The target is the CRISPR type III-B/RAMP module-associated protein Cmr5, from the TACK group.

Target sequence: MQNDTETKIKQDILAEIQTLEENYKIIYGFIAGTDYDPSTIGTSMQTFKDSLSRASAYVLALYNLKGRRVNIPWESLFTSLDYALATLSTSATIKQRDAVRAILSMSQEQMGQVLSYFAALKESLKS

Starting antibody Fv, with VH and VL each numbered sequentially: VH: QVQLVQSGAEVKKPGSSVKVSCKASGGTFTTYEYHWVRQAPGQGLEWIGRIWPYFDETNYNQKFKGRATITADKSTSTAYMELSSLRSEDTAVYYCARFTLKPPEGLYYWGQGTLVTVSS VL: QIQLTQSPSSLSASVGDRVTITCSASSSVNDLYWYQQKPGKAPKAWIYYTSKLVSGVPSRFSGSGSGTDYTLTISSLQPEDFATYYCQQKSSKGVTFGGGTKVEIK

All structures and binding effects here are computed predictions, not experimental findings.

## Mutant 1

Problem: VH Thr28 hydrogen-bonds to target Glu109, and VL Asn30 to target Gly33's backbone. Could VH Thr28Asn + VL Asn30Met boost affinity?

Solution: No, predicted binding stays about level, and the starting design is kept. VH Asn28 bonds to target Ser116 instead, while VL Met30 rests against target Gly33 and Tyr36. Gains and losses may cancel.

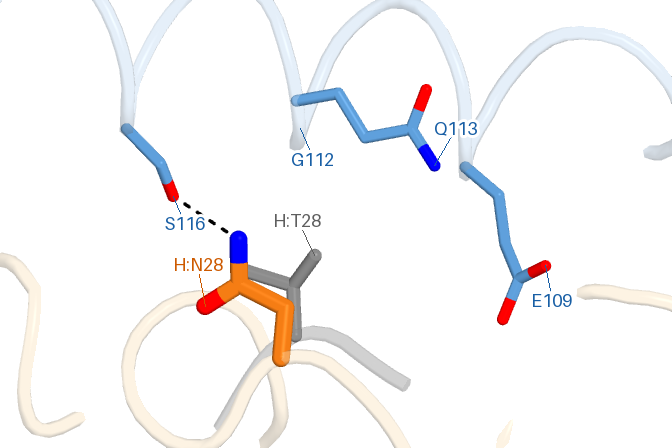
VH Thr28Asn near target Glu109 and Ser116, with the old side chain gray, the new orange and target residues blue. Dashes in these pictures mark polar contacts in a single prediction; the text follows the consensus of the predictions, so the two can differ.

## Mutant 2

Problem: VH Leu101, in CDR-H3, contacts target Tyr28, Ile31, Ala32 and Gln108. Is binding increased, decreased or unchanged by VH Leu101Gly?

Solution: Increased, in the model, so this replacement is carried forward. Glycine keeps a backbone hydrogen bond to target Gln108 and adds one to Ser105, while VH Thr31 gains contact with target Tyr24. Removing bulk may let the loops settle closer.

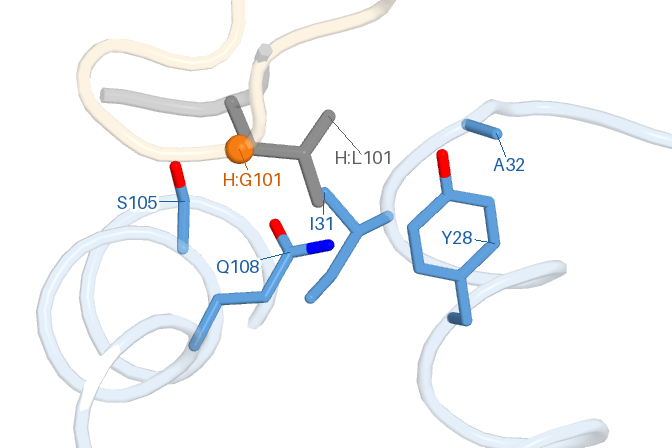
VH Leu101Gly near target Tyr28, Ser105 and Gln108.

## Mutant 3

Problem: In CDR-H1, VH Thr31 touches target Tyr24, Gly112 and Leu115, and VH Tyr32 touches target Gln108 and Glu109. Is binding preserved, improved or reduced following VH Thr31Asn + Tyr32His?

Solution: Predicted binding is reduced. Hydrogen bonds survive, but packing against target Tyr24, Leu115 and Gln108 is lost, probably loosening the fit. Either replacement could be responsible.

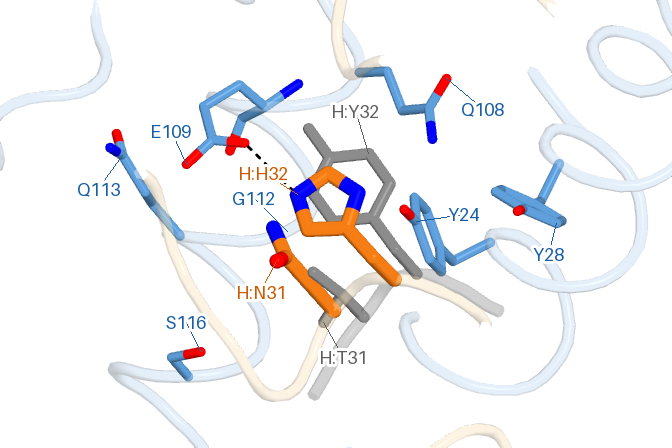
VH Thr31Asn + Tyr32His near target Tyr24, Gln108 and Glu109.

## Mutant 4

Problem: VH Thr30 only grazes target Ser116. Could VH Thr30Val give a tighter hold?

Solution: No, a looser hold is predicted. Valine makes the same marginal contact, leaving no local explanation, though VH Thr28 loses packing against target Glu109 and Gln113.

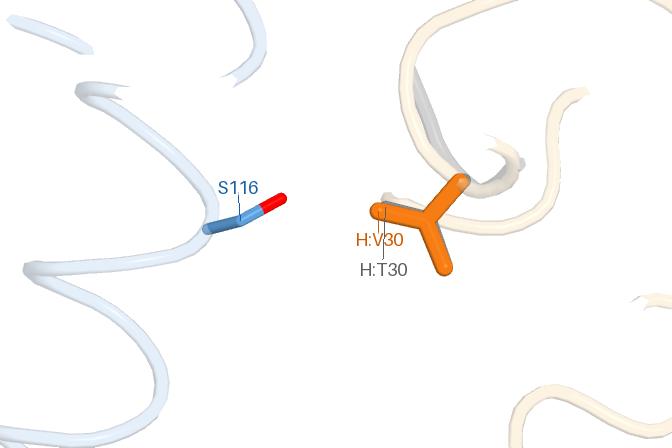
VH Thr30Val beside target Ser116.

## Mutant 5

Problem: VL Tyr49 bonds to target Ile31's backbone and lies against Arg101; VL Ser92 brushes target Thr34 and Asp35. Could VL Tyr49Lys + Ser92Thr boost affinity?

Solution: No, binding is expected to fall. Threonine contacts target Thr34, but lysine loses the hydrogen bond and brings positive charge beside target Arg101, suggesting repulsion.

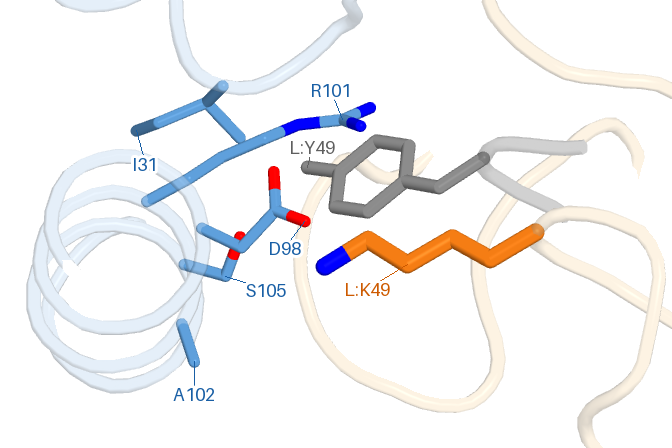
VL Tyr49Lys near target Ile31 and Arg101.

## Mutant 6

Problem: In CDR-H2, VH Tyr54 contacts target Glu21, Leu115 and Ala119, and VH Phe55 covers target Glu21, Tyr24 and Lys25. Does VH Tyr54Glu + Phe55Arg increase binding, decrease it or leave it unchanged?

Solution: Predicted binding decreases greatly. The antibody cannot be placed reliably, so its new contacts are unknown. Charged side chains may substitute poorly for two aromatic rings.

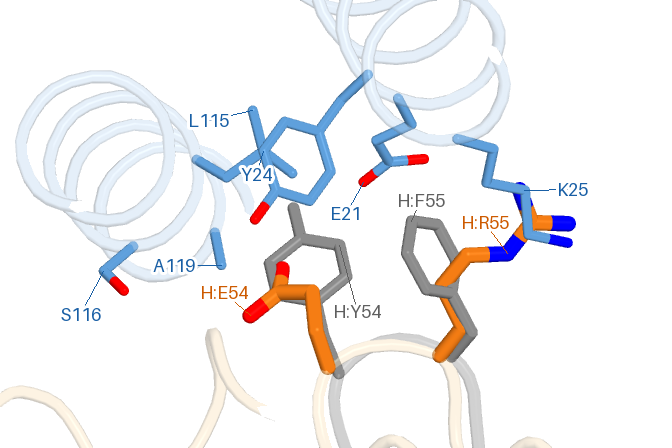
VH Tyr54Glu + Phe55Arg, overlaid on the earlier design's pose, near target Glu21, Lys25 and Leu115.

## Mutant 7

Problem: VL Asn30 hydrogen-bonds to target Gly33, Thr34 and Asp35, and VL Tyr33 to target Ala32. Is binding preserved, improved or reduced following VL Asn30Thr + Tyr33Phe?

Solution: Roughly preserved in the model, and neither replacement is kept. Those bonds vanish, but threonine's packing against target Gly33 and Tyr36 may compensate.

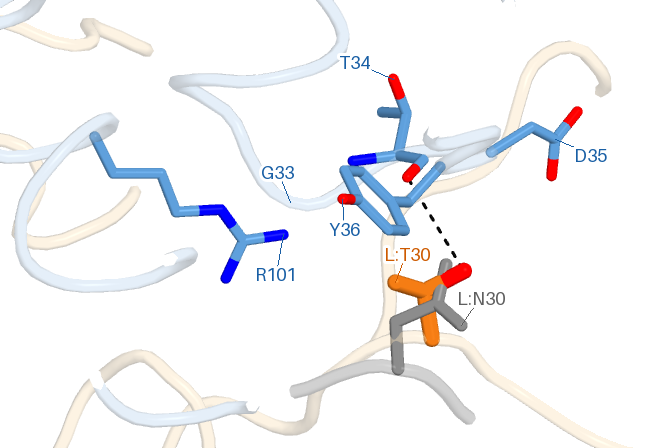
VL Asn30Thr near target Gly33 and Tyr36.

## Mutant 8

Problem: VH Glu33 meets target Tyr28 through packing and a backbone bond; VL Lys90 leans on target Thr34. Could VH Glu33Ile + VL Lys90Met tighten the hold?

Solution: Yes, the computed hold is tighter, making this the best design so far. Isoleucine keeps both interactions, methionine scarcely reaches the target, and VH Phe99 gains contact with target Ile31. Removing two charges may make this largely uncharged patch cheaper to bury.

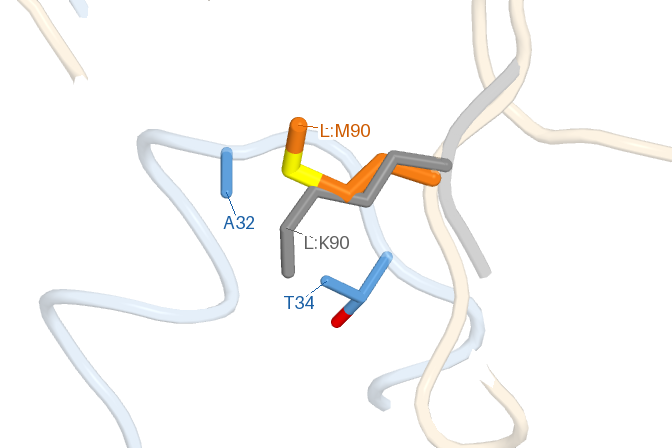
VL Lys90Met near target Ala32 and Thr34.

## Mutant 9

Problem: VH Tyr54 hydrogen-bonds to target Glu21 and the backbone of Leu115. Could VH Tyr54Phe boost affinity?

Solution: No, predicted binding falls. The ring still sits against target Glu21, Leu115 and Ala119, but both bonds disappear, suggesting that the hydroxyl matters.

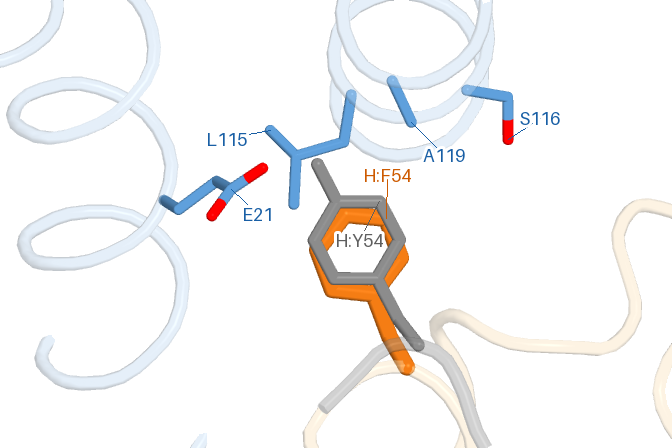
VH Tyr54Phe near target Glu21, Leu115 and Ala119.

## Mutant 10

Problem: VH Gly27 lies just within reach of target Glu109. Is binding increased, decreased or unchanged by VH Gly27Arg?

Solution: Decreased, by prediction. Arginine forms no salt bridge, and neighbouring VH Thr28 loses packing against target Glu109 and Gln113. The loop may need glycine's flexibility.

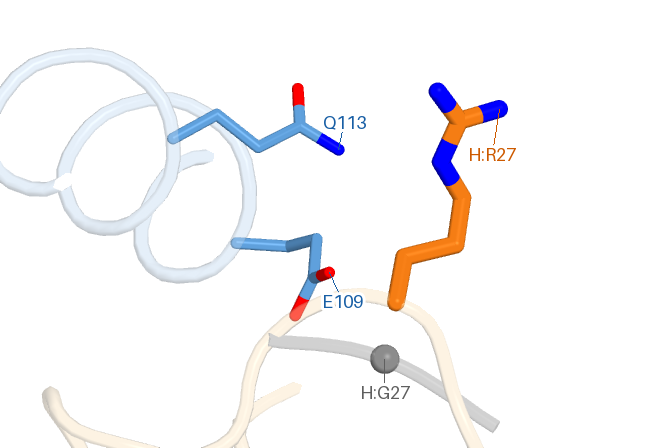
VH Gly27Arg near target Glu109 and Gln113.

## Mutant 11

Problem: VH Gly27 skims target Glu109, and VH Phe55 rests on target Glu21 and Lys25. Is binding preserved, improved or reduced following VH Gly27Leu + Phe55Trp?

Solution: Predicted binding is sharply reduced. Both larger side chains pack against the same partners, so their contacts do not explain the drop. Losing glycine may contribute, as may VL Asp31 nearing the like-charged target Asp98.

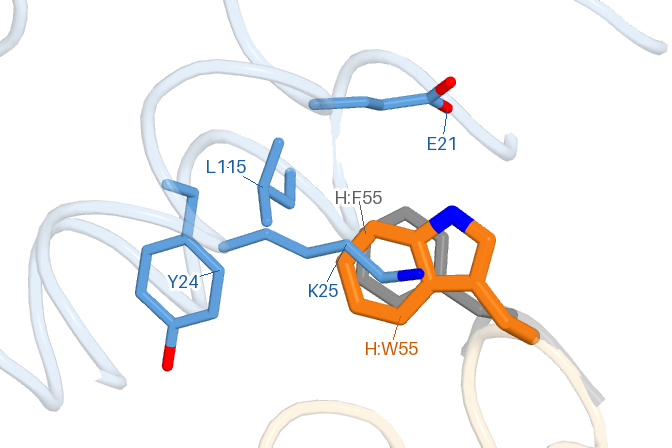
VH Phe55Trp near target Glu21 and Lys25.

## Mutant 12

Problem: VH Glu57 forms a salt bridge with target Lys25, and VL Tyr49 contacts target Ile31 and Arg101. Could VH Glu57Arg + VL Tyr49Arg give a tighter hold?

Solution: No, the modelled hold is much looser. VL Arg49 bonds to target Asp98's backbone and still touches Arg101, while VH Arg57 faces target Lys25. Turning that attraction into repulsion probably hurts, though the two effects are not separated.

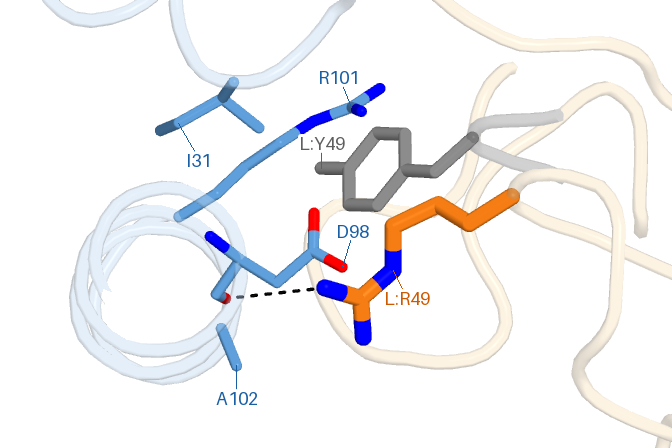
VL Tyr49Arg near target Asp98 and Arg101.

## Mutant 13

Problem: VH Phe99 sits against target Ile31 and Ala32, while VL Met90 grazes target Ala32 through Thr34. Could VH Phe99Asp + VL Met90Asn boost affinity?

Solution: Yes, predicted binding rises, and both replacements are kept. VH Asp99 and Thr100 now hydrogen-bond to target Tyr28, while VL Asn90 bonds to target Ala32's backbone and contacts Thr34. Together, the short polar side chains seem to satisfy groups their nonpolar predecessors could not.

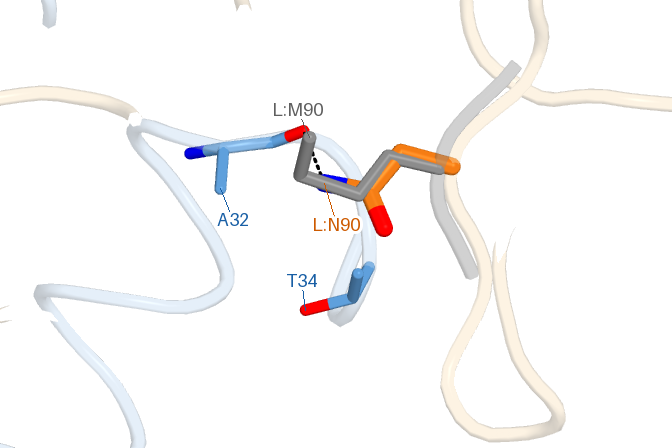
VL Met90Asn near target Ala32 and Thr34.

## Mutant 14

Problem: VH Thr31 nestles among target Tyr24, Gly112 and Leu115, its backbone bonding to Tyr24. Is binding increased, decreased or unchanged by VH Thr31Asn alone?

Solution: Greatly decreased, in the model. Asparagine bonds to target Ser116 but abandons Tyr24 and Leu115, and VH Thr28 loses packing. One new bond apparently cannot repay the lost fit.

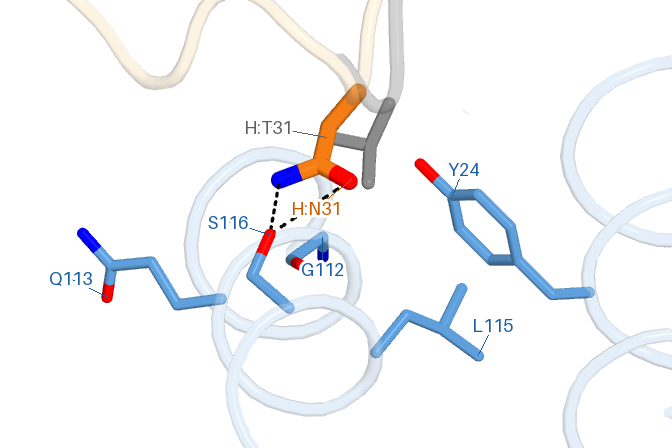
VH Thr31Asn near target Tyr24, Leu115 and Ser116.

## Mutant 15

Problem: VH Tyr54 spans target Glu21, Leu115 and Ala119; VL Asn30 contacts target Gly33 and Tyr36. Is binding preserved, improved or reduced following VH Tyr54Arg + VL Asn30Phe?

Solution: Computed binding is greatly reduced. Arginine bonds to target Gly112 and Ser116 rather than pairing with Glu21, and phenylalanine loses the bond to target Gly33. Since VL position 30 tolerated earlier changes, losing the tyrosine is the likelier cause.

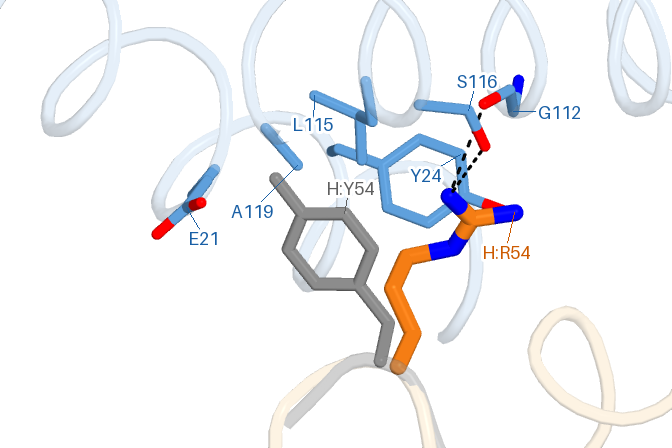
VH Tyr54Arg near target Glu21, Gly112 and Ser116.

## Mutant 16

Problem: VH Thr31 touches target Tyr24, Gly112 and Leu115. Could the more hydrophobic VH Thr31Leu tighten the hold?

Solution: No, a far looser hold is predicted. Leucine touches only target Gly112, and VH Thr28 loses its backbone bond to target Glu109. Like asparagine, leucine lacks threonine's compact, beta-branched shape, which this site seems to need.

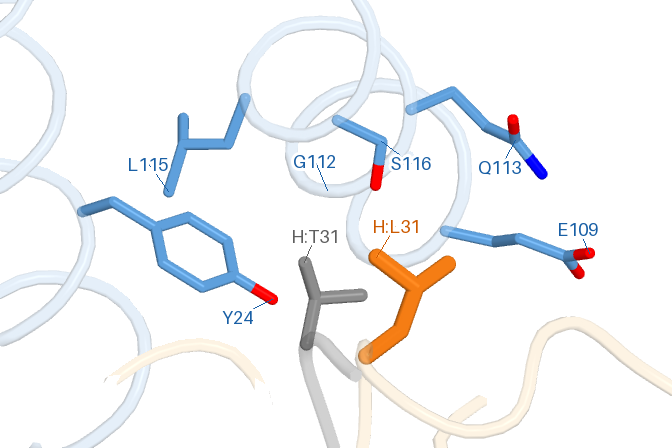
VH Thr31Leu near target Tyr24, Gly112 and Leu115.

## Mutant 17

Problem: VH Tyr32 hydrogen-bonds to target Glu109, and VH Gly101's backbone to target Gln108. Could VH Tyr32Phe + Gly101Lys boost affinity?

Solution: No, binding is expected to weaken. Phenylalanine lies against target Tyr28, Gln108 and Glu109, while lysine merely brushes target Ser105. Both positions lose their hydrogen bonds, and either loss could matter.

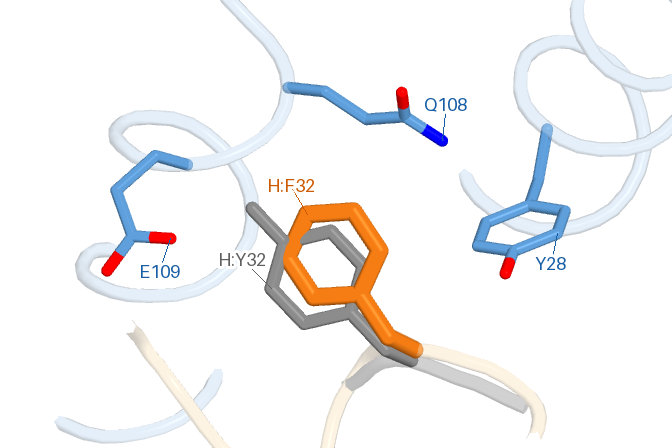
VH Tyr32Phe near target Tyr28, Gln108 and Glu109.

## What the target wants

The best design overall carries VH Glu33Ile + Phe99Asp + Leu101Gly and VL Lys90Asn, and is predicted to bind far better than the start.

Final sequence: VH: QVQLVQSGAEVKKPGSSVKVSCKASGGTFTTYIYHWVRQAPGQGLEWIGRIWPYFDETNYNQKFKGRATITADKSTSTAYMELSSLRSEDTAVYYCARDTGKPPEGLYYWGQGTLVTVSS VL: QIQLTQSPSSLSASVGDRVTITCSASSSVNDLYWYQQKPGKAPKAWIYYTSKLVSGVPSRFSGSGSGTDYTLTISSLQPEDFATYYCQQNSSKGVTFGGGTKVEIK

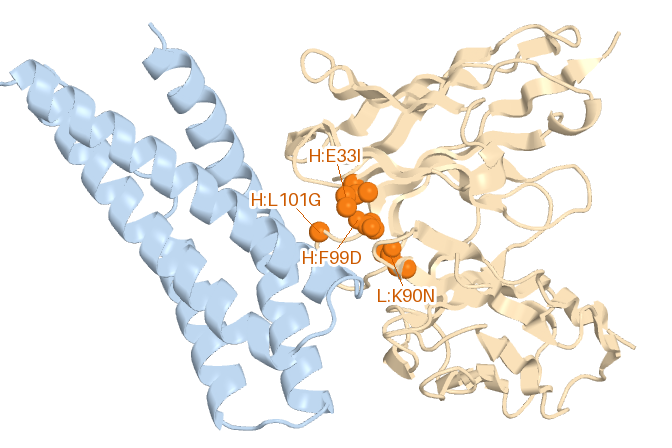
The final complex, with the target pale blue, the binder pale orange and side chains that differ from the start as orange spheres.

The predictions favor compact threonine at VH 31 against target Tyr24 and Leu115, tyrosine at VH 54 bonding to target Glu21 and Leu115, and glycine at VH 101 beside target Gln108. They also support keeping VH Tyr32 on target Glu109, VH Phe55 and Glu57 on target Lys25, and VL Tyr49 on target Arg101, although these were only changed in pairs.

Around target Tyr28 and Ala32, they favor isoleucine at VH 33 with short hydrogen-bonding side chains at VH 99 and VL 90, none tested alone. They disfavor positive charge facing target Lys25 or Arg101, bulk at VH 27, valine at VH 30, and longer side chains at VH 31.